The target was a phosphotyrosine protein phosphatase from Flavobacteriia, possibly a single domain of the full protein.

Target sequence: MMSYNYLFICSANKDRSKTAEDYFSTQYPNLNFESAGTNKVICDQLGTNYITLKKIENAYKIFVMENKHRDAIQKTFGYQHYNKIIVLNIKDVYQYGSKDLIDVLEKNVQIDY

Starting minibinder, 82 residues: MAKLIAFKDSDGKYQAQLDFEEDGEDYSLAGAMTKKQFDKVLKFLAKFKIKNAANDPNAFEADISKKEILKALKKYGIKLKQ

The predicted pose of the binder on its target:
Amino acid sequence: MMSYNYLFICSANKDRSKTAEDYFSTQYPNLNFESAGTNKVICDQLGTNYITLKKIENAYKIFVMENKHRDAIQKTFGYQHYNKIIVLNIKDVYQYGSKDLIDVLEKNVQIDY
Amino acid sequence: MAKLIAFKDSDGKYQAQLDFEEDGEDYSLAGAMTKKQFDKVLKFLAKFKIKNAANDPNAFEADISKKEILKALKKYGIKLKQ
Repeated sequence: MMSYNYLFICSANKDRSKTAEDYFSTQYPNLNFESAGTNKVICDQLGTNYITLKKIENAYKIFVMENKHRDAIQKTFGYQHYNKIIVLNIKDVYQYGSKDLIDVLEKNVQIDY
Repeated sequence: MAKLIAFKDSDGKYQAQLDFEEDGEDYSLAGAMTKKQFDKVLKFLAKFKIKNAANDPNAFEADISKKEILKALKKYGIKLKQ
């Protein structure tokens, strides 16, 4: 039985995308969730995950927090993955794990399995 | 200034993408188009400094005003979503 891979993307992989990975992994334990950041310098400084071609290719759907994250993926890996990238429009104003962040993630993220 | 990108996705479908900045925020709108519409968009891009986008031989872009992009896409019947 094949499980779908879902990838959450923000800049630093610290708050928005990391919260999404952790929260949805708890809600859907039979599905696979990952997260990464688009800013290599910040990800290296924080010890978080920078985007890789493998993560992008393995993903069934890629949820990006803002348009600039889709732009970064496309600049790095080309436009071949456009049809599986979904822009959530969730701004960088939340702390990791905050109730408000979880509420907006639940409202905007659609898991179709 | 804004950016219009025209490209062929991995399913072989043609996409138009409009990237712009407004009030310090970045926006990106995109929509599907036919091969004929894609060809019209390429002719439109050729009026400007057209170049390949992002090391993708099937992706073309140019910096063009948002107003001109929207006018051209409306003329060609291309709808964008966001």

The site comprised a polar helical stretch of the target (Asn67, Arg70, Asp71, Gln74 and Lys75) and the following loop, from Gly78 to Asn83. All structures and binding outcomes here came from computation, not experiment. Each mutant was built on the best design so far, the incumbent, and compared with it. The starting design had no reliably predicted pose on the target.

## Mutant 1: D26S/A53W

D26S/A53W was predicted to impair binding. It removed a charge from the binder's third strand and added a bulky ring to a loop. Neither design docked convincingly, so contacts could not explain the decline.

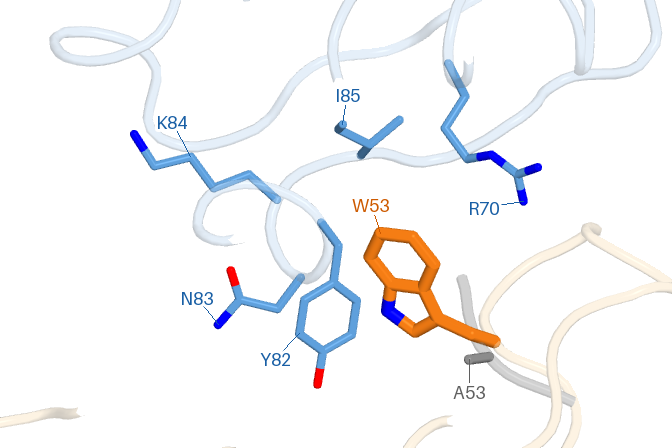
A53W near target Arg70, Tyr82 and Asn83, with the old side chain gray, the new one orange and target residues blue. Each close-up shows one of several predicted models, with close polar atoms joined by dashes; a bond that most other predictions lack is treated as absent in the text.

## Mutant 2: D26W

The D26W variant was computed to bind about as well as the incumbent. Exchanging the third-strand carboxylate for an indole left the pose unresolved, and the starting design was kept.

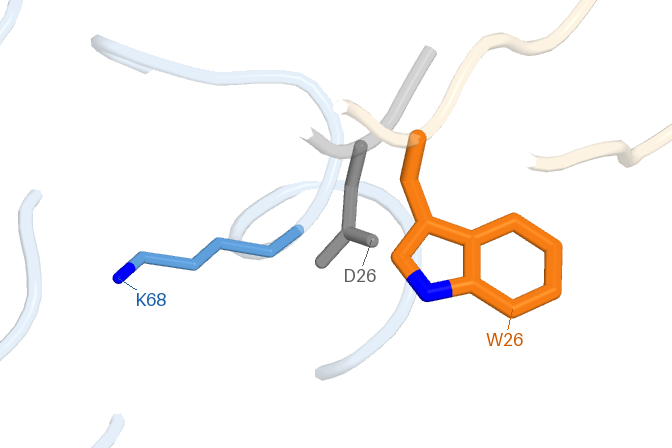
D26W beside target Lys68.

## Mutant 3: A53G/D56E/A59E

For A53G/D56E/A59E, modelled association was disfavored relative to the incumbent. Two loop positions changed and the fourth strand gained a charge, but there was still no dependable pose from which to infer a cause.

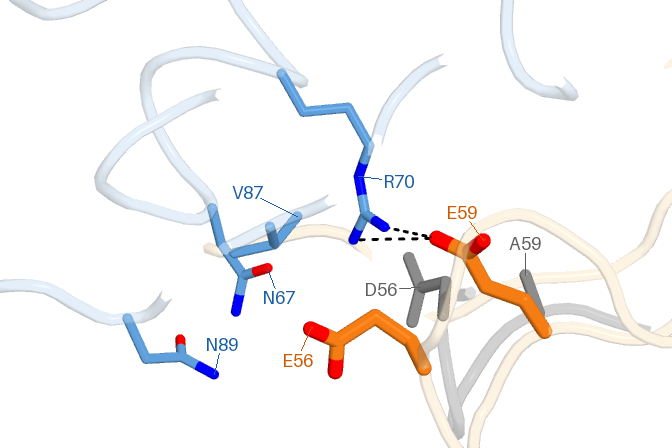
D56E and A59E with target Asn67, Arg70, Val87 and Asn89.

## Mutant 4: D26L/A30L

Adding D26L/A30L was expected to weaken binding. The two leucines made the third strand more hydrophobic without settling the binder on the target, leaving the result unexplained.

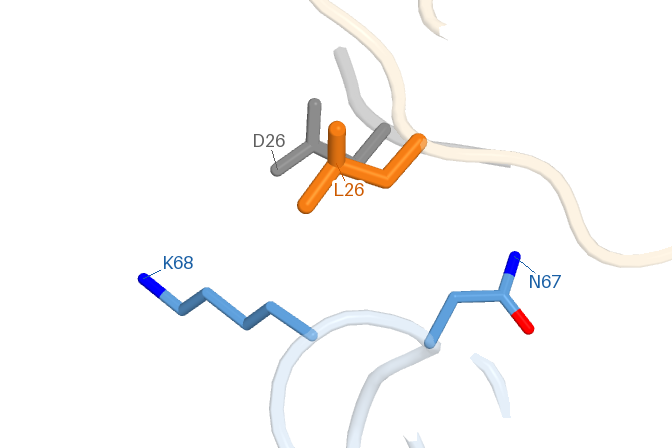
D26L near target Asn67 and Lys68.

## Mutant 5: D19N

For predicted binding, D19N was beneficial. A credible pose appeared, with Asn19 on the binder's second strand hydrogen bonding to target Asp71. The original aspartate may have repelled that carboxylate, whereas a neutral amide of similar size could donate a hydrogen bond. This mutant became the incumbent.

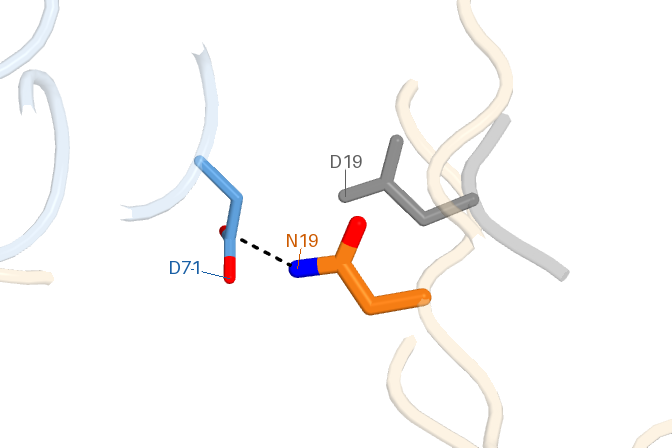
D19N beside target Asp71.

## Mutant 6: A54D

A54D greatly impaired predicted binding. Binder Ala54, in a loop, had rested against target Tyr79, and with aspartate there the pose became unreliable. A larger, charged group was probably hard to accommodate against the aromatic ring.

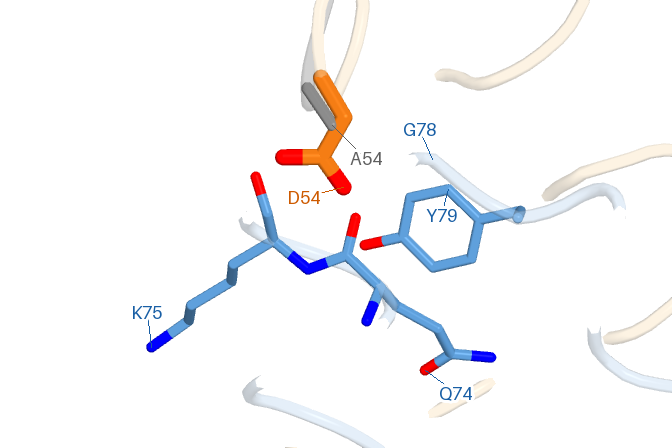
A54D with target Gln74, Lys75, Gly78 and Tyr79.

## Mutant 7: Q15Y/I50K

The Q15Y/I50K variant was a stronger predicted binder than the incumbent and replaced it. Second-strand Tyr15 packed against target Tyr82, as glutamine had, plausibly offering a broader surface. Loop position 50 made no consistent target contact with either side chain.

Two hydrogen bonds appeared elsewhere, one between the backbones of binder Ser10 and target Gln80, the other from binder Asp56 to the backbone of target Tyr79. The contacts pointed toward Tyr15, but neither substitution was tested alone.

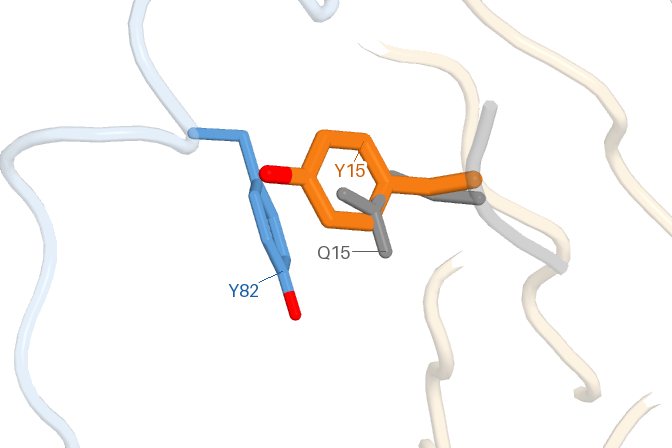
Q15Y beside target Tyr82.

## Mutant 8: N19S/A54S/E61F

For N19S/A54S/E61F, computed association was strongly disfavored, and no reliable pose remained. In the incumbent, Asn19 bonded to target Asp71, Ala54 lay against target Lys75, and fourth-strand Glu61 only grazed target Tyr79. Shortening the hydrogen-bond donor or making position 54 polar could have contributed, though the three effects were inseparable.

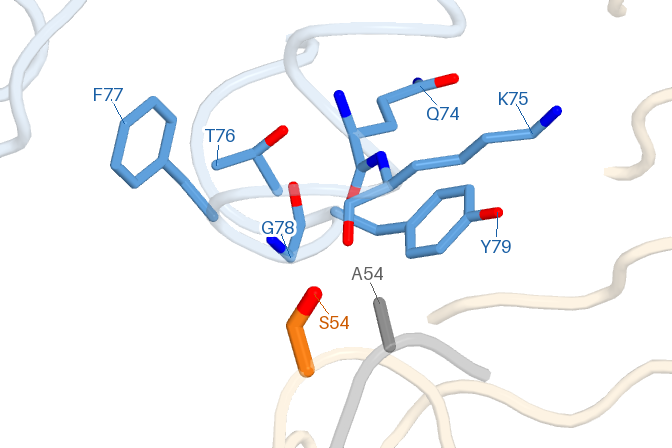
A54S near target Lys75, Gly78 and Tyr79.

## Mutant 9: D56V

Adding D56V was expected to make binding much weaker. The binder's loop residue Asp56 had hydrogen bonded to the backbone of target Tyr79. Valine's side chain could form no such bond, which probably explained why the model no longer placed the binder with confidence.

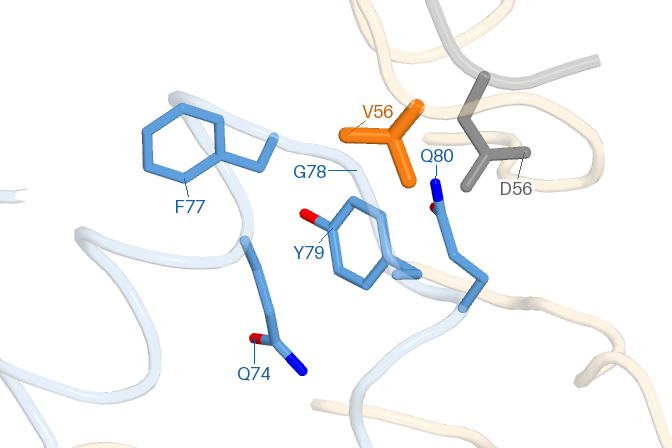
D56V near target Gly78, Tyr79 and Gln80.

## Mutant 10: D56L

For modelled binding, D56L was highly detrimental, again leaving the pose uncertain. Leucine resembled aspartate in shape more than valine did, yet it too lacked a polar group for the target's Tyr79 backbone. Together, the two mutants suggested that hydrogen bonding mattered here more than filling space.

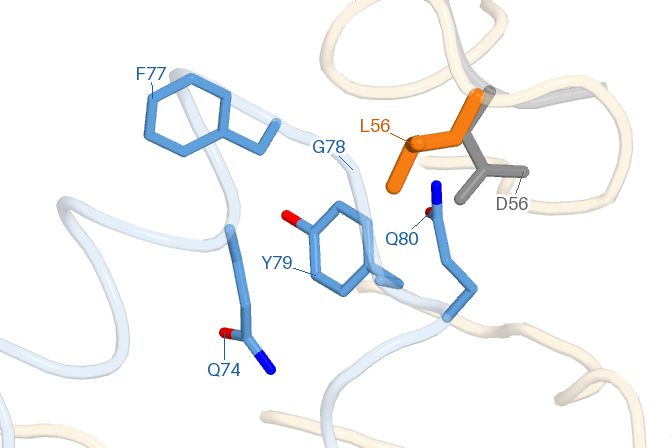
D56L near target Gly78, Tyr79 and Gln80.

## Mutant 11: Y15Q/A59S

Y15Q/A59S was predicted to impair binding severely. Position 15 still packed against target Tyr82, and fourth-strand position 59 against target Tyr79. However, the pose shifted, and binder Ser10 lost its hydrogen bonds and packing with target Gln80. Removing the aromatic ring or adding a hydroxyl beside Tyr79 may have disturbed the alignment.

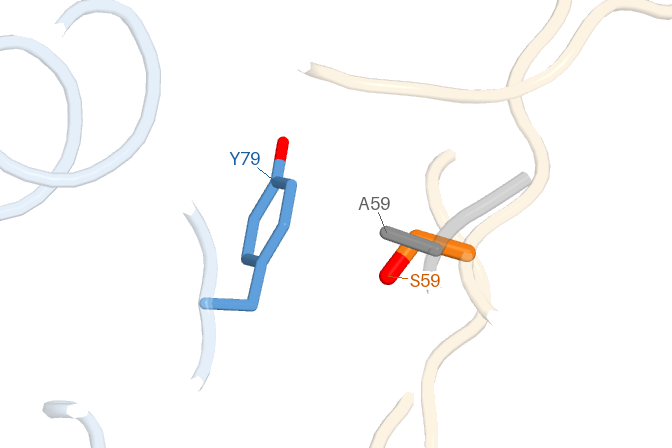
A59S beside target Tyr79.

## Mutant 12: Y15K/N19R/D26M

The Y15K/N19R/D26M variant was a far weaker predicted binder than the incumbent. Arg19 replaced asparagine's hydrogen bond to target Asp71 with a salt bridge and packing, and also bonded to target Tyr79. Lys15 still lay against target Tyr82.

Met26 lost aspartate's marginal contact with target Lys68, and the backbone of binder Ser28 lost its bond to target Arg70. These losses, or removal of the Tyr15 ring, may have outweighed the new salt bridge.

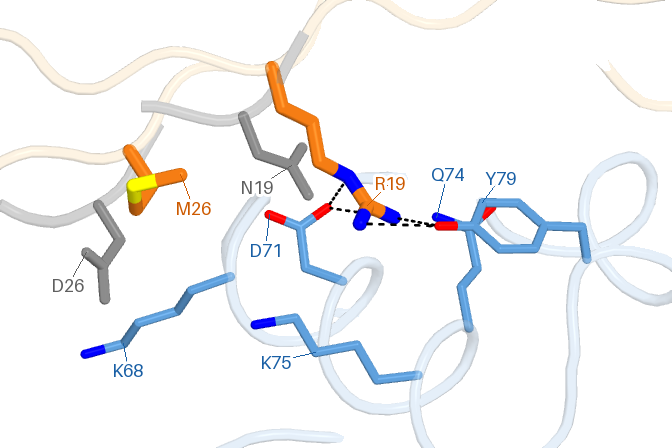
N19R and D26M with target Lys68, Asp71 and Tyr79.

## Mutant 13: A59L/Q82M

For A59L/Q82M, modelled association was heavily disfavored, with no trustworthy pose. Binder Ala59 had packed against target Tyr79, while the binder's terminal Gln82 scarcely reached target Asn67. Crowding by leucine seemed the likelier cause, although it was not isolated.

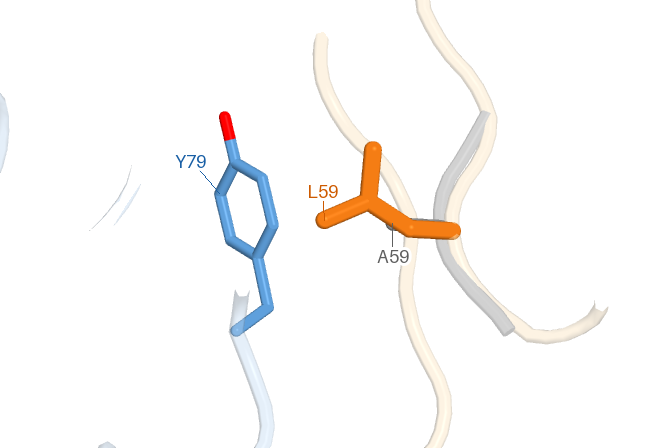
A59L beside target Tyr79.

## Mutant 14: D9Y/S28N

Adding D9Y/S28N was expected to weaken binding greatly, and the pose became unreliable. First-strand Asp9 had brushed target Tyr79, Gln80, Tyr82 and Asn83. Third-strand Ser28 had packed against target Asn67 and bonded through its backbone to Asn67 and Arg70. Either larger replacement might have obstructed this close approach.

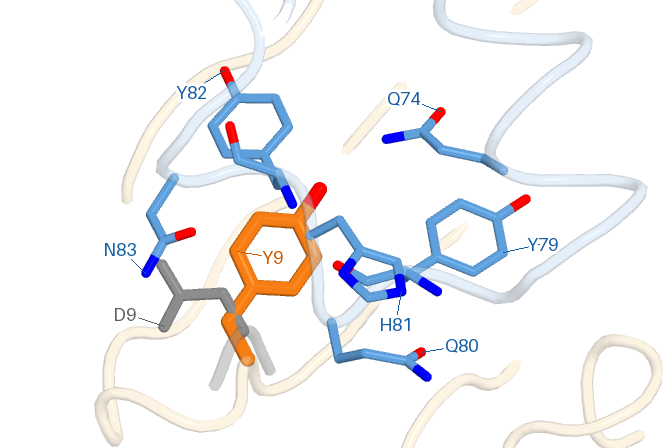
D9Y near target Tyr79, Gln80, Tyr82 and Asn83.

## Mutant 15: S10Q/A54N

For computed binding, S10Q/A54N was strongly detrimental, leaving no convincing pose. The binder's loop residue Ser10 had hydrogen bonded to target Gln80 and Asn83, and Ala54 had contacted target Lys75. A third polar replacement at position 54 fitted a preference for alanine, but the longer Gln10 could also have been responsible.

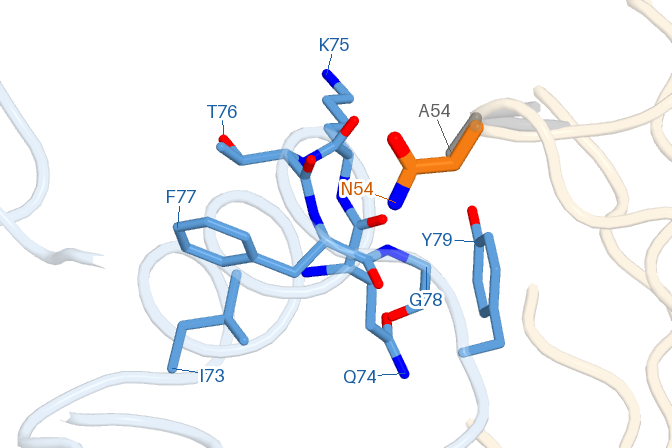
A54N near target Gln74, Lys75 and Tyr79.

## Mutant 16: S10N/A30V/L80V

S10N/A30V/L80V was predicted to improve binding, and this mutant became the incumbent. Asn10 kept serine's hydrogen bonds and packing with target Gln80, though not its bond to Asn83. Third-strand Val30 packed against target Tyr82, as alanine had, perhaps more fully. Loop position 80 of the binder had no persistent contact before or after.

Elsewhere, binder Asp9 gained packing with target Asn83. Binder Ser28 gained a hydrogen bond to target Asp71 as Asn19 lost its own, and gave up its backbone bond to target Asn67. No single substitution could be credited.

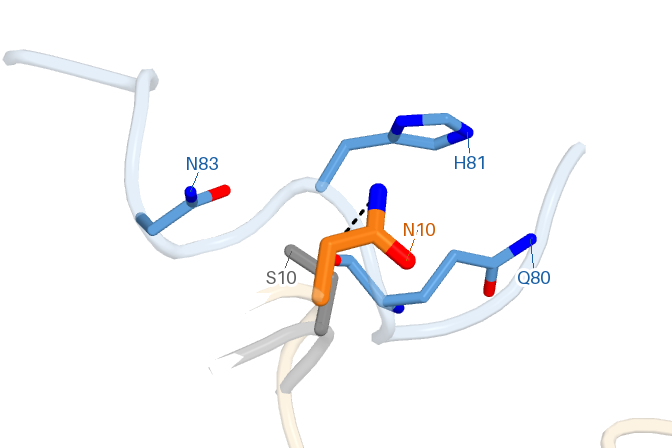
S10N with target Gln80, His81 and Asn83.

## Mutant 17: L70E

The L70E variant was a much weaker binder in the model. Position 70, in the binder's second helix, made no lasting target contact with either residue, yet binder Asp11 lost its packing against target Asn83. Direct contacts did not explain the result, but a charge in place of leucine may have unsettled the fold.

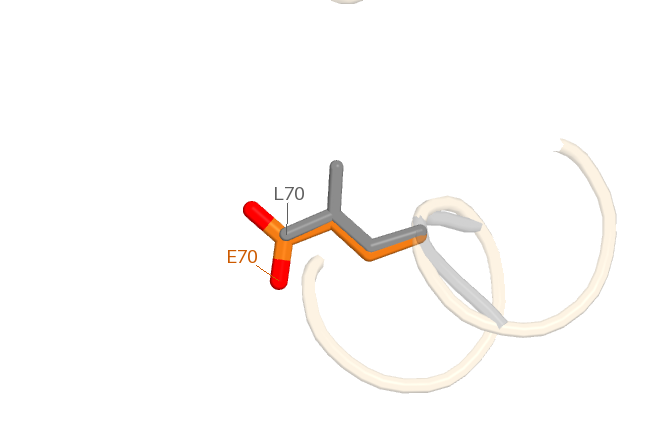
L70E, with no target residue close enough to be drawn.

## Mutant 18: K8N/D9G

For K8N/D9G, predicted association was disfavored relative to the incumbent. On the first strand, Lys8 had grazed target Tyr79 and Gln80, and Asp9 had packed against target Asn83. Their replacements only skimmed Gln80. Hydrogen bonds from binder Asp11 to target Asn83 and binder Ser28 to target Arg70 also disappeared, perhaps because glycine loosened the strand.

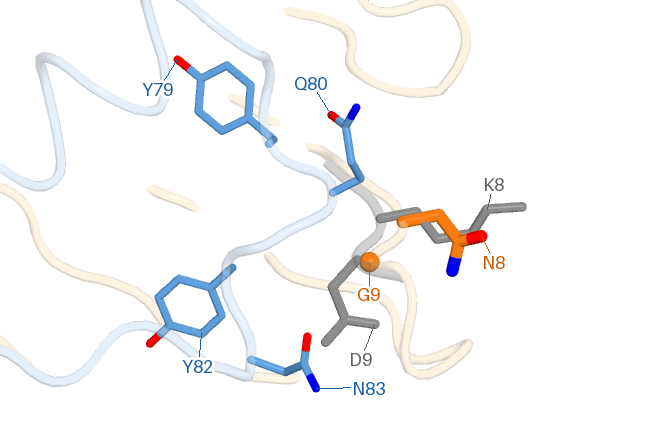
K8N and D9G with target Tyr79, Gln80, Tyr82 and Asn83.

## Mutant 19: V30F

Adding V30F was expected to make binding far weaker. Binder Val30 had packed against target Tyr82, and phenylalanine left the binder without a well-defined pose. The space apparently admitted alanine or valine but was too small for a ring.

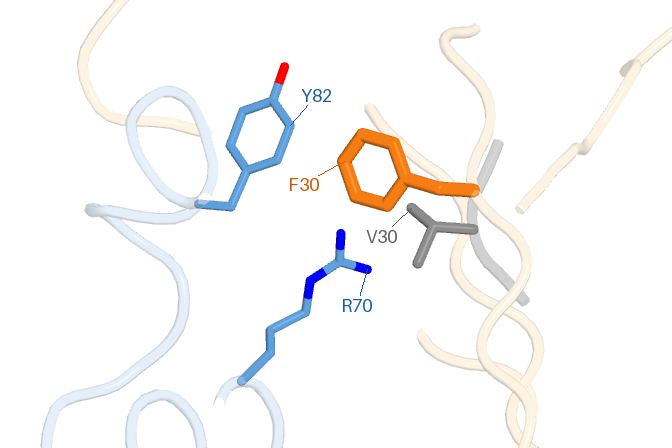
V30F near target Arg70 and Tyr82.

## What the predictions favored

The best design was mutant 16, which carried S10N/Q15Y/D19N/A30V/I50K/L80V. It had a confidently modelled interface and was predicted to bind far better than the start.

Final sequence: MAKLIAFKDNDGKYYAQLNFEEDGEDYSLVGAMTKKQFDKVLKFLAKFKKKNAANDPNAFEADISKKEILKALKKYGIKVKQ

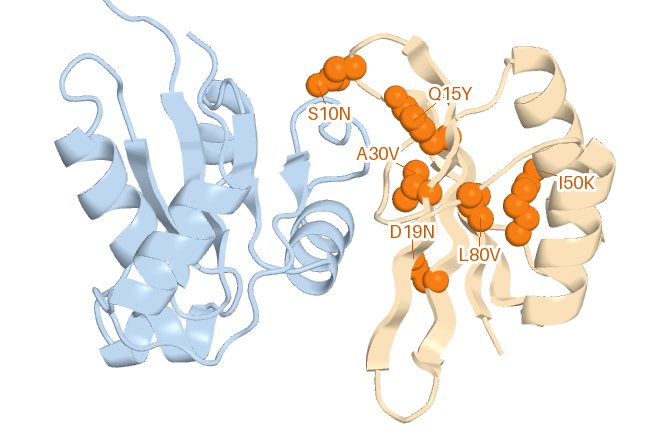
The final complex, with the target pale blue, the binder pale orange and side chains differing from the start as orange spheres.

The predictions favored closely fitted packing around two target tyrosines. Tyr79 was met by binder Ile5, Phe7, Ala53, Ala54 and Ala59, and Tyr82 by binder Phe7, Tyr15 and Val30. An aromatic residue appeared to suit position 15, whereas positions 30, 54 and 59 seemed to need small, nonpolar side chains.

Polar binder residues surrounded this patch. Asp56 and Asn10 bonded to the target backbone at Tyr79 and Gln80, respectively, while Asp9 and Asp11 engaged target Asn83. Along the target helix, Gln17 bonded to Asp71 and Gln74, and Ser28 to Arg70 and Asp71. Neutral asparagine was preferred to aspartate at binder position 19, although its own hydrogen bond did not persist.

The clearest changes to avoid, each predicted to be costly on its own, were an acid at binder position 54, a branched hydrocarbon at 56, phenylalanine at 30 and glutamate in place of Leu70, away from the interface.